The target is an S26 family signal peptidase from Hyphomonas chukchiensis, or possibly one domain of it. Its binding site comprises a strand, the long loop that follows it, and neighbouring, largely nonpolar residues.

Target sequence: MDGVSRGDLVVSNLPEEASKLASERHYLAPGIPVIKTVRALDGDRVCEIDGVLEINGAPTVRLLPADRLGRALPSPWKGCSQLQPGEVLLLSDRTPDSFDGRYFGAVRKSDIVGQAVWLGGAGKQPVEDGFEESGMRPEVT

Starting binder, a 64-residue minibinder: RPIVHVGDFDLSPAAAEANLRRKTGAVRVEPLSSEQLSPNVRVDRYRLTFRDGSTREALVYAFR

Here is the predicted structure of the unmutated complex.
């Protein structure tokens, strides 16, 4: 994989443990990648403070205490961590119920398939989302 | 490392190939394989050939 920059929209596989959790909870089927935005790279400092994820001191997203069915979500950023070489934080900032790096931690650059580029079609161009509906999404009627 | 695109599940093969040529600059696009990952997601693989004769693979994740 060539360079990855903050702000890139990428297609990424989930790390093994994250994929297992997502499958068990029906957020995402096994083997289906997600589309998320790169929000932090190696050298960035990520902290969870009072239910808010901060990147280099800047509040970025809120953490939910539980998913839509009341099941606890992982808290990998308790305290502060500096991202190591090869680590990437993927978020969907504008999606409050996104299953992303706020809960499963950093992915490896090797998990990233590539930058997402819209090829076309009648459907809606993805902005930040997985390819299948996640069980964390707000209920719809 | 393959070039990655995303697109509509129902985008026709001809349209997908034409759009790949336009977006990547490839002069030839050859389908290699197609795999249904779920009822709603398919991944299609292509070989792209460029004017200088070089080749790359492209993946298209098609979803609905």
């Amino acid at each position: 994989m060539d360079g990855v920059s903050r702000g890139d929209l990428v297609v990424s596989n989930l790390p093994e443990e994250a994929s297992k959790l997502a499958s068990e909870r029906h957020y995402l089927a096994p083997g289906i990648p997600v589309i998320k935005t790169v929000r932090a790279l190696d050298g960035d400092r990520v902290c969870e403070i009072d239910g808010v994820l901060e990147i280099n001191g800047a509040p970025t997203v809120r953490l939910l205490p539980a998913d839509r069915l009341g099941r606890a979500l992982p808290s990998p950023w308790k305290g502060c961590s500096q991202l190591q070489p090869g680590e990437v934080l993927l978020l969907s900032d504008r999606t409050p119920d996104s299953f992303d790096g706020r809960y499963f931690g950093a992915v490896r650059k090797s998990d990233i398939v590539g930058q997402a580029v819209w090829l076309g079609g009648a459907g809606k161009q993805p902005v930040e989302d997985g390819f299948e509906e996640s069980g964390m999404r707000p209920e719809v009627t | 490392r393959p070039i990655v695109h995303v697109g509509d599940f129902d985008l026709s093969p001809a349209a997908a190939e034409a759009n790949l040529r336009r977006k990547t600059g490839a002069v030839r696009v050859e389908p290699l394989s197609s795999e249904q990952l779920s009822p709603n997601v398919r991944v299609d693989r292509y070989r792209l050939t460029f004017r200088d004769g070089s080749t790359r693979e492209a993946l298209v994740y098609a979803f609905r």

All structures and binding effects described here are computed, not measured. Each design alters the template, meaning the best binder so far, and is compared with it.

At the outset, the binder's first strand runs alongside target V113 to G120, with backbone hydrogen bonds from binder V6 to target V117 and L119. The binder's helix covers target L119, while its other strands reach target I32, P33 and F131.

Against the target, the H5A+D8R+K23H form is predicted to perform better than the starting binder, and becomes the template. In the first strand, A5 still touches target V117 and L119. R8 gives up the aspartate's hydrogen bonds to target A122 and G123, but lays its long side chain against target W118, and binder D10 now hydrogen-bonds to the target A122 backbone. In the helix, H23 trades target L119 for V117. No single change can be given the credit.

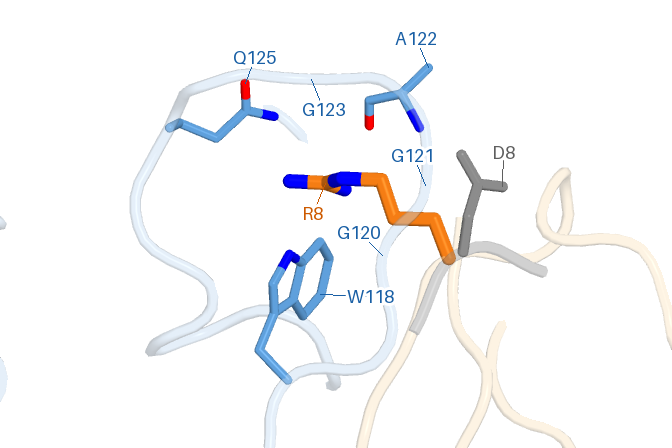
D8R near target W118 and G120 to G123, with the old side chain in gray, the new one in orange and target residues in blue. Only one of the repeated predictions is pictured each time, with dashes for its possible hydrogen bonds; the discussion ignores those that don't recur across predictions.

In terms of predicted binding, A5S+L59E+F63I makes the binder far inferior to the template. S5 loses target V117, and position 59 remains marginal. In the last strand, I63 reaches only target I35, whereas phenylalanine meets target W118, V127, G130 and F131. Losing that broad aromatic surface is a plausible cause.

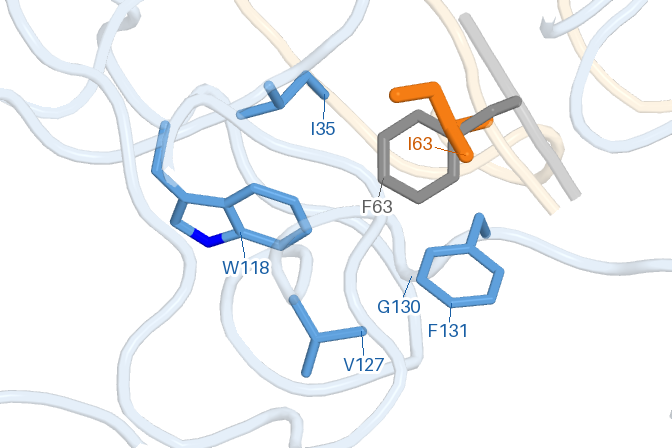
F63I with target I35, W118, V127, G130 and F131.

V4M+H23Y+L37I greatly impairs modelled binding. M4 keeps the valine's partners, including target V11 and V113, and I37 stays on target I32. Y23 loses the histidine's hydrogen bond to the target W118 backbone, and binder V6, R8 and D10 each shed some packing. The larger side chains may unsettle the first strand.

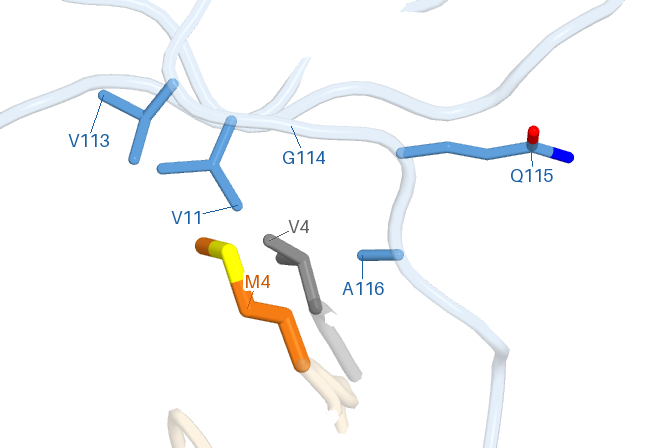
V4M beside target V11 and V113 to A116.

The R8L+L37F+Y61F variant is predicted to bind far less avidly than the template. No reliable complex emerges, so its contacts are unknown. The changes remove the charge of R8 near target W118, enlarge the residue on target I32, and strip the hydroxyl from Y61 beside target V11 and P33. Any of these could matter.

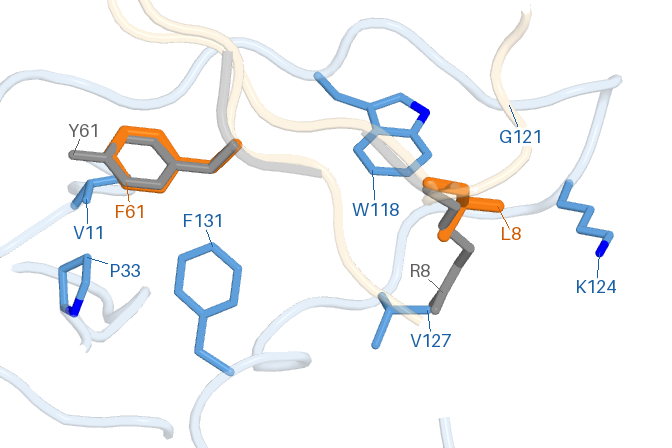
R8L and Y61F, with target residues including V11, P33, W118 and F131.

Carrying V6I+L37A+V60E, the binder is expected to attach far less firmly, and its placement is too uncertain to interpret. In the template, V6 sits against target I35, A116 and W118, L37 against target I32, and V60 against target L119. A carboxylate beside that leucine could be costly, as could the altered shapes at the other positions.

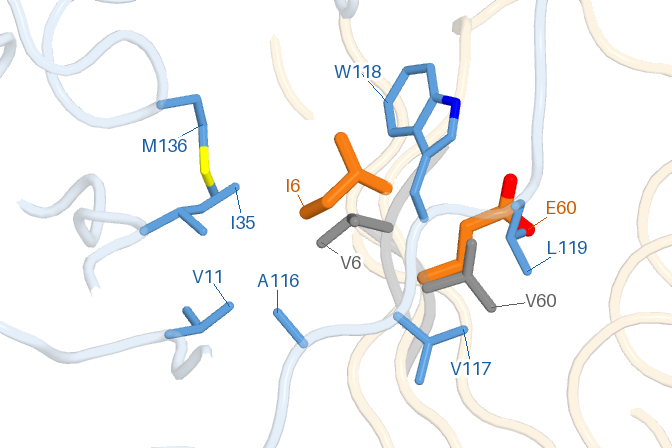
V6I and V60E, with target residues including I35, W118 and L119.

The binder is next altered by G7A. Its predicted grip is thereby tightened, and this design becomes the template. A7 only grazes target W118, L119 and G120, so contacts explain little. Alanine is less flexible than glycine and may steady the first strand in its bound shape.

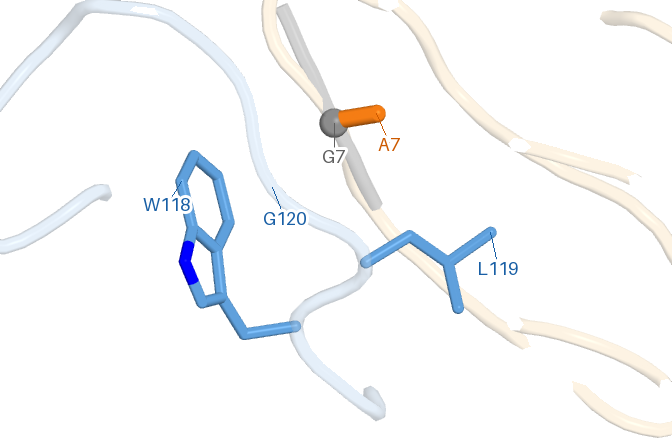
G7A next to target W118, L119 and G120.

Against the target, the P39A form is computed to perform on a par with the template, and is not kept. Neither residue makes lasting contact with the target, and this binder loop apparently does not need proline's rigidity.

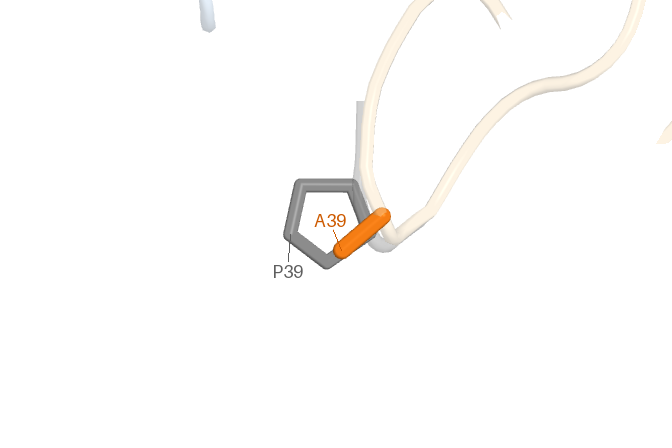
P39A, with no target residue close enough to be drawn.

A5K presumably leaves predicted binding level with the template, and is also set aside. Lysine's hydrocarbon stem meets target V117 and L119 as alanine does, although binder H23 loses target V117. The position evidently has room for a long side chain but gains nothing from this one.

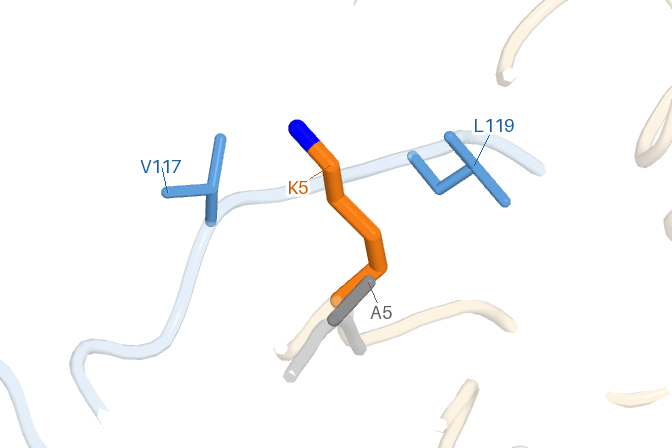
A5K against target V117 and L119.

F63R impairs modelled binding. Arginine touches target P126, G130 and F131 and hydrogen-bonds to the G130 backbone, but abandons target W118 and V127. This isolated change suggests that a new polar bond does not repay the loss of a ring in nonpolar surroundings.

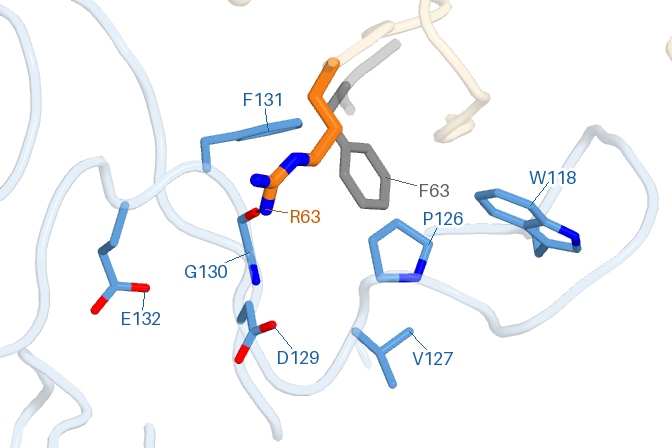
F63R among target W118, P126, V127, G130 and F131.

The V6A+N19D+H23S variant is predicted to bind less avidly than the template. A6 preserves the backbone pairing but no longer reaches target I35, A116 or W118. In the helix, D19 hydrogen-bonds to target G120 instead of L119, and S23 scarcely reaches target V117. Binder R8 also loses its backbone bond to target G120. The shorter side chains probably leave the interface underfilled.

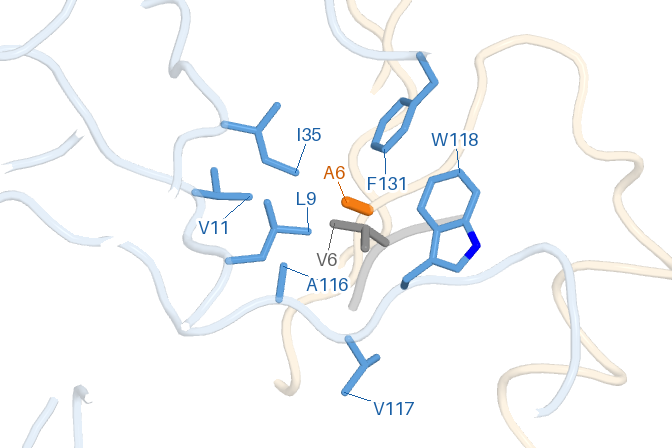
V6A facing target I35, A116 and W118.

Carrying V27E+N40D+D44S, the binder is expected to attach more firmly, and this becomes the template. Positions 27 and 44 make no lasting target contact, and loop residue 40 merely brushes target G135 instead of E133. The difference appears nearby: binder V41 and Y61 exchange target F131 for M136, and V41 also meets target G135. The changes may act indirectly, by favoring another arrangement of the target's tail.

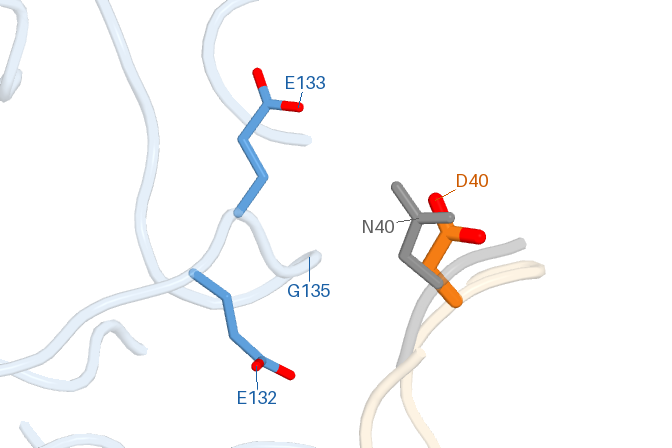
N40D near target E132, E133 and G135.

With R1L, the binder's predicted grip is loosened. Both side chains only skim target M1, so local contacts do not account for this. Farther away, binder V41 slips from target G135 and M136 back to F131.

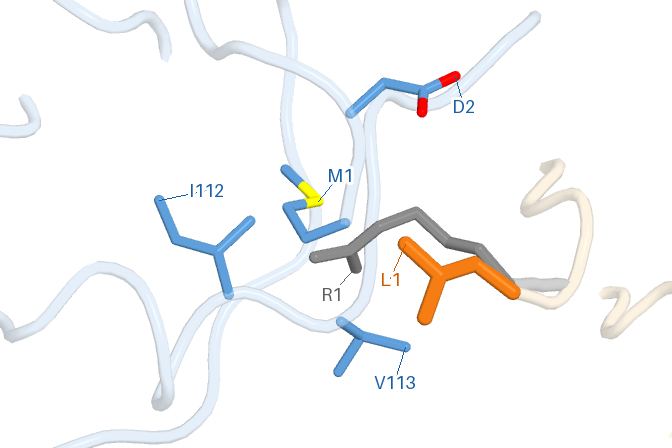
R1L near target M1, D2, I112 and V113.

Against the target, the R8D+D10R+V41A form is predicted to perform far worse than the template. D8 loses the arginine's packing on target W118 and the salt bridge it makes in this template with target E132. R10 forfeits the aspartate's hold on target G121 and A122, and A41 retains only target I32. The two charges seem not to be interchangeable, although the smaller residue at 41 may share the blame.

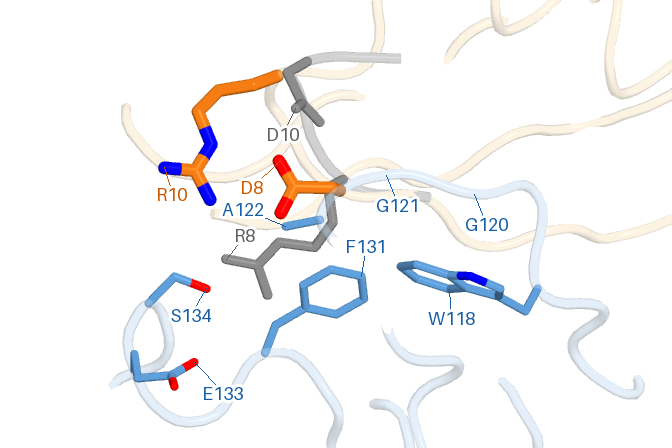
R8D and D10R, with target residues including W118 and G120 to A122.

In terms of modelled binding, V6I+L11Y+D40N makes the binder far inferior. I6 keeps the valine's partners, and loop residue Y11 even adds a hydrogen bond to the target L119 backbone. With N40 restored, however, binder V41 again leaves target G135 and M136 for F131. That shift, or crowding by the larger residues, could be responsible.

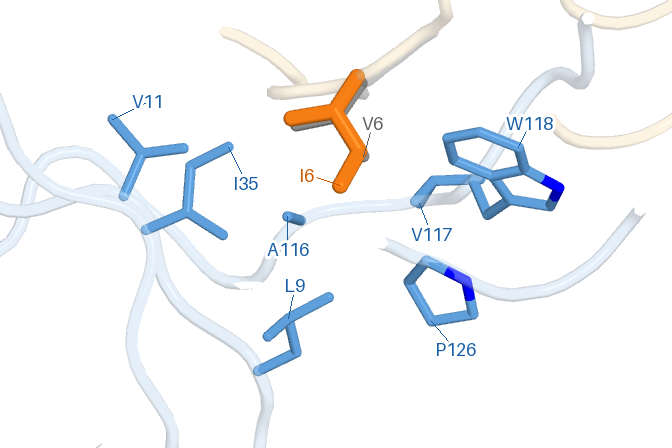
V6I among target I35, A116, V117 and W118.

L37Y+F63W+R64H weakens predicted binding. Y37 remains on target I32, and H64 has no lasting contact. W63 gains target I32 and P33 but leaves target W118, S134 and M136, all touched by phenylalanine in this template. The larger ring seems to sit differently, so being aromatic may not suffice.

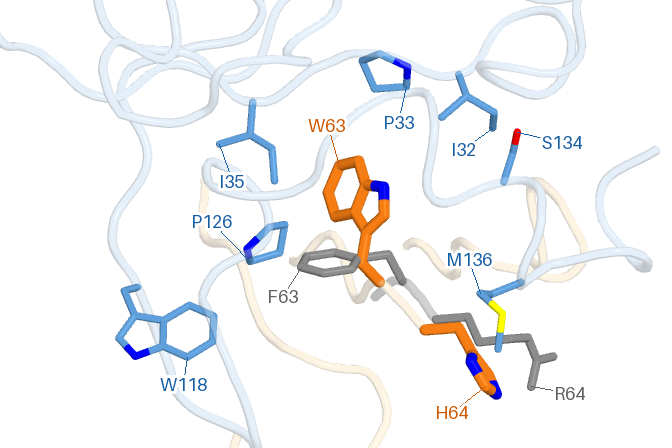
F63W and R64H, with target residues including I32, P33, W118 and M136.

The V6M variant is expected to bind far less avidly than the template. Methionine keeps the valine's contacts and adds target P126, yet binder V41 and Y61 both lose target M136. Taken with the alanine and isoleucine designs, this single change suggests a space closely matched to valine.

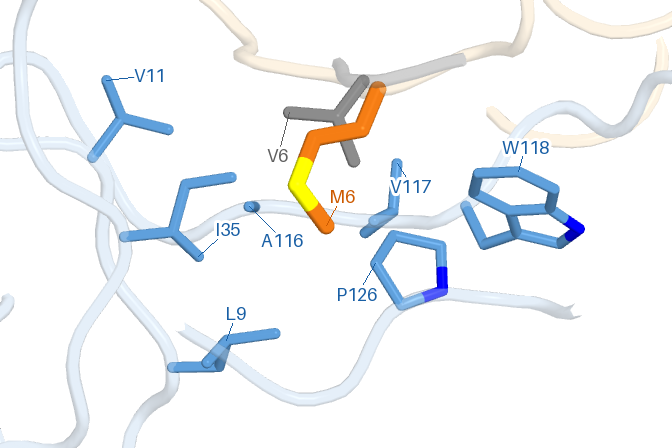
V6M with target I35, A116, W118 and P126.

Carrying L37P, the binder is expected to attach with about equal firmness, and the template stands. Proline meets target I32 just as leucine does, so a compact nonpolar side chain seems sufficient here in the second strand.

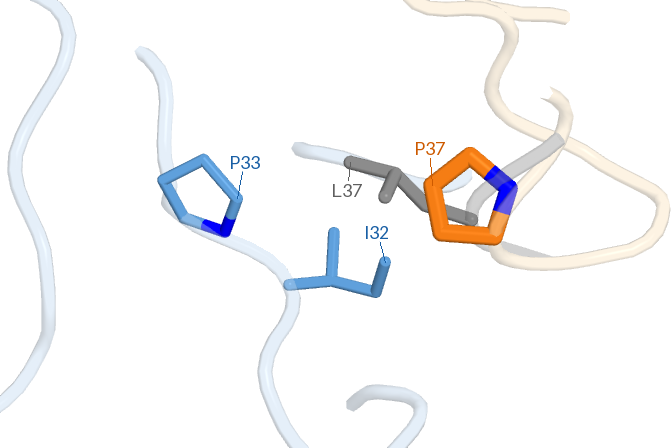
L37P beside target I32 and P33.

The binder is altered by V4F+L11I+S38T, and its computed grip is greatly loosened. F4 adds target A116, but binder A5 and V6 lose target V117 and A116 respectively. I11 drops target G120, while T38 stays on target I32. As with methionine, bulk at position 4 may disturb the strand, though neither substitution is tested alone.

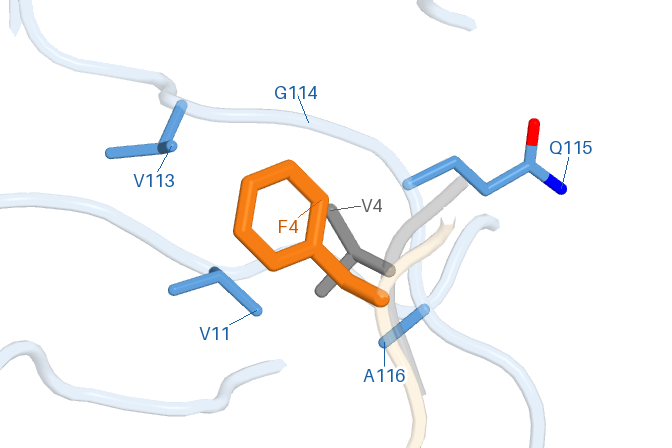
V4F against target V11 and V113 to A116.

The best design overall combines H5A+D8R+K23H, G7A and V27E+N40D+D44S. It is predicted to bind far better than the starting binder, with a confidently modelled interface.

Final sequence: RPIVAVARFDLSPAAAEANLRRHTGAERVEPLSSEQLSPDVRVSRYRLTFRDGSTREALVYAFR

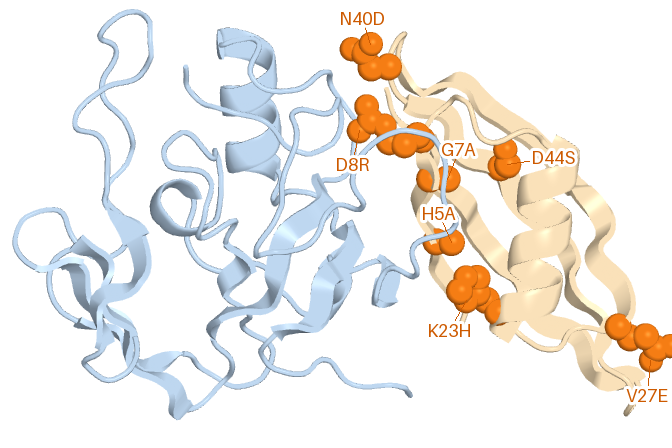
The final complex, with the target in pale blue, the binder in pale orange and the side chains that differ from the start as orange spheres.

For this target, the predictions favor a binder strand that pairs with the backbone at target V117, L119 and G120. That strand does best with valine at 6 against target I35 and W118, alanine rather than glycine at 7, and probably valine at 4. Arginine at 8 and aspartate at 10 appear to suit the adjoining target loop, while binder L11, L20 and V60 give target L119 a nonpolar cover. Phenylalanine at 63, with V41 and Y61, supplies the nonpolar surface for target W118, P33 and the tail around M136. Binder positions 5, 37 and 39 allow some variety.

The predictions argue against lengthening residue 6, putting arginine at 63 or leucine at 1, and, less certainly, against bulk at 4, swapped charges at 8 and 10, or changes that draw V41 away from the target's tail. They favor side chains that fit the available space over those that simply touch more of the target.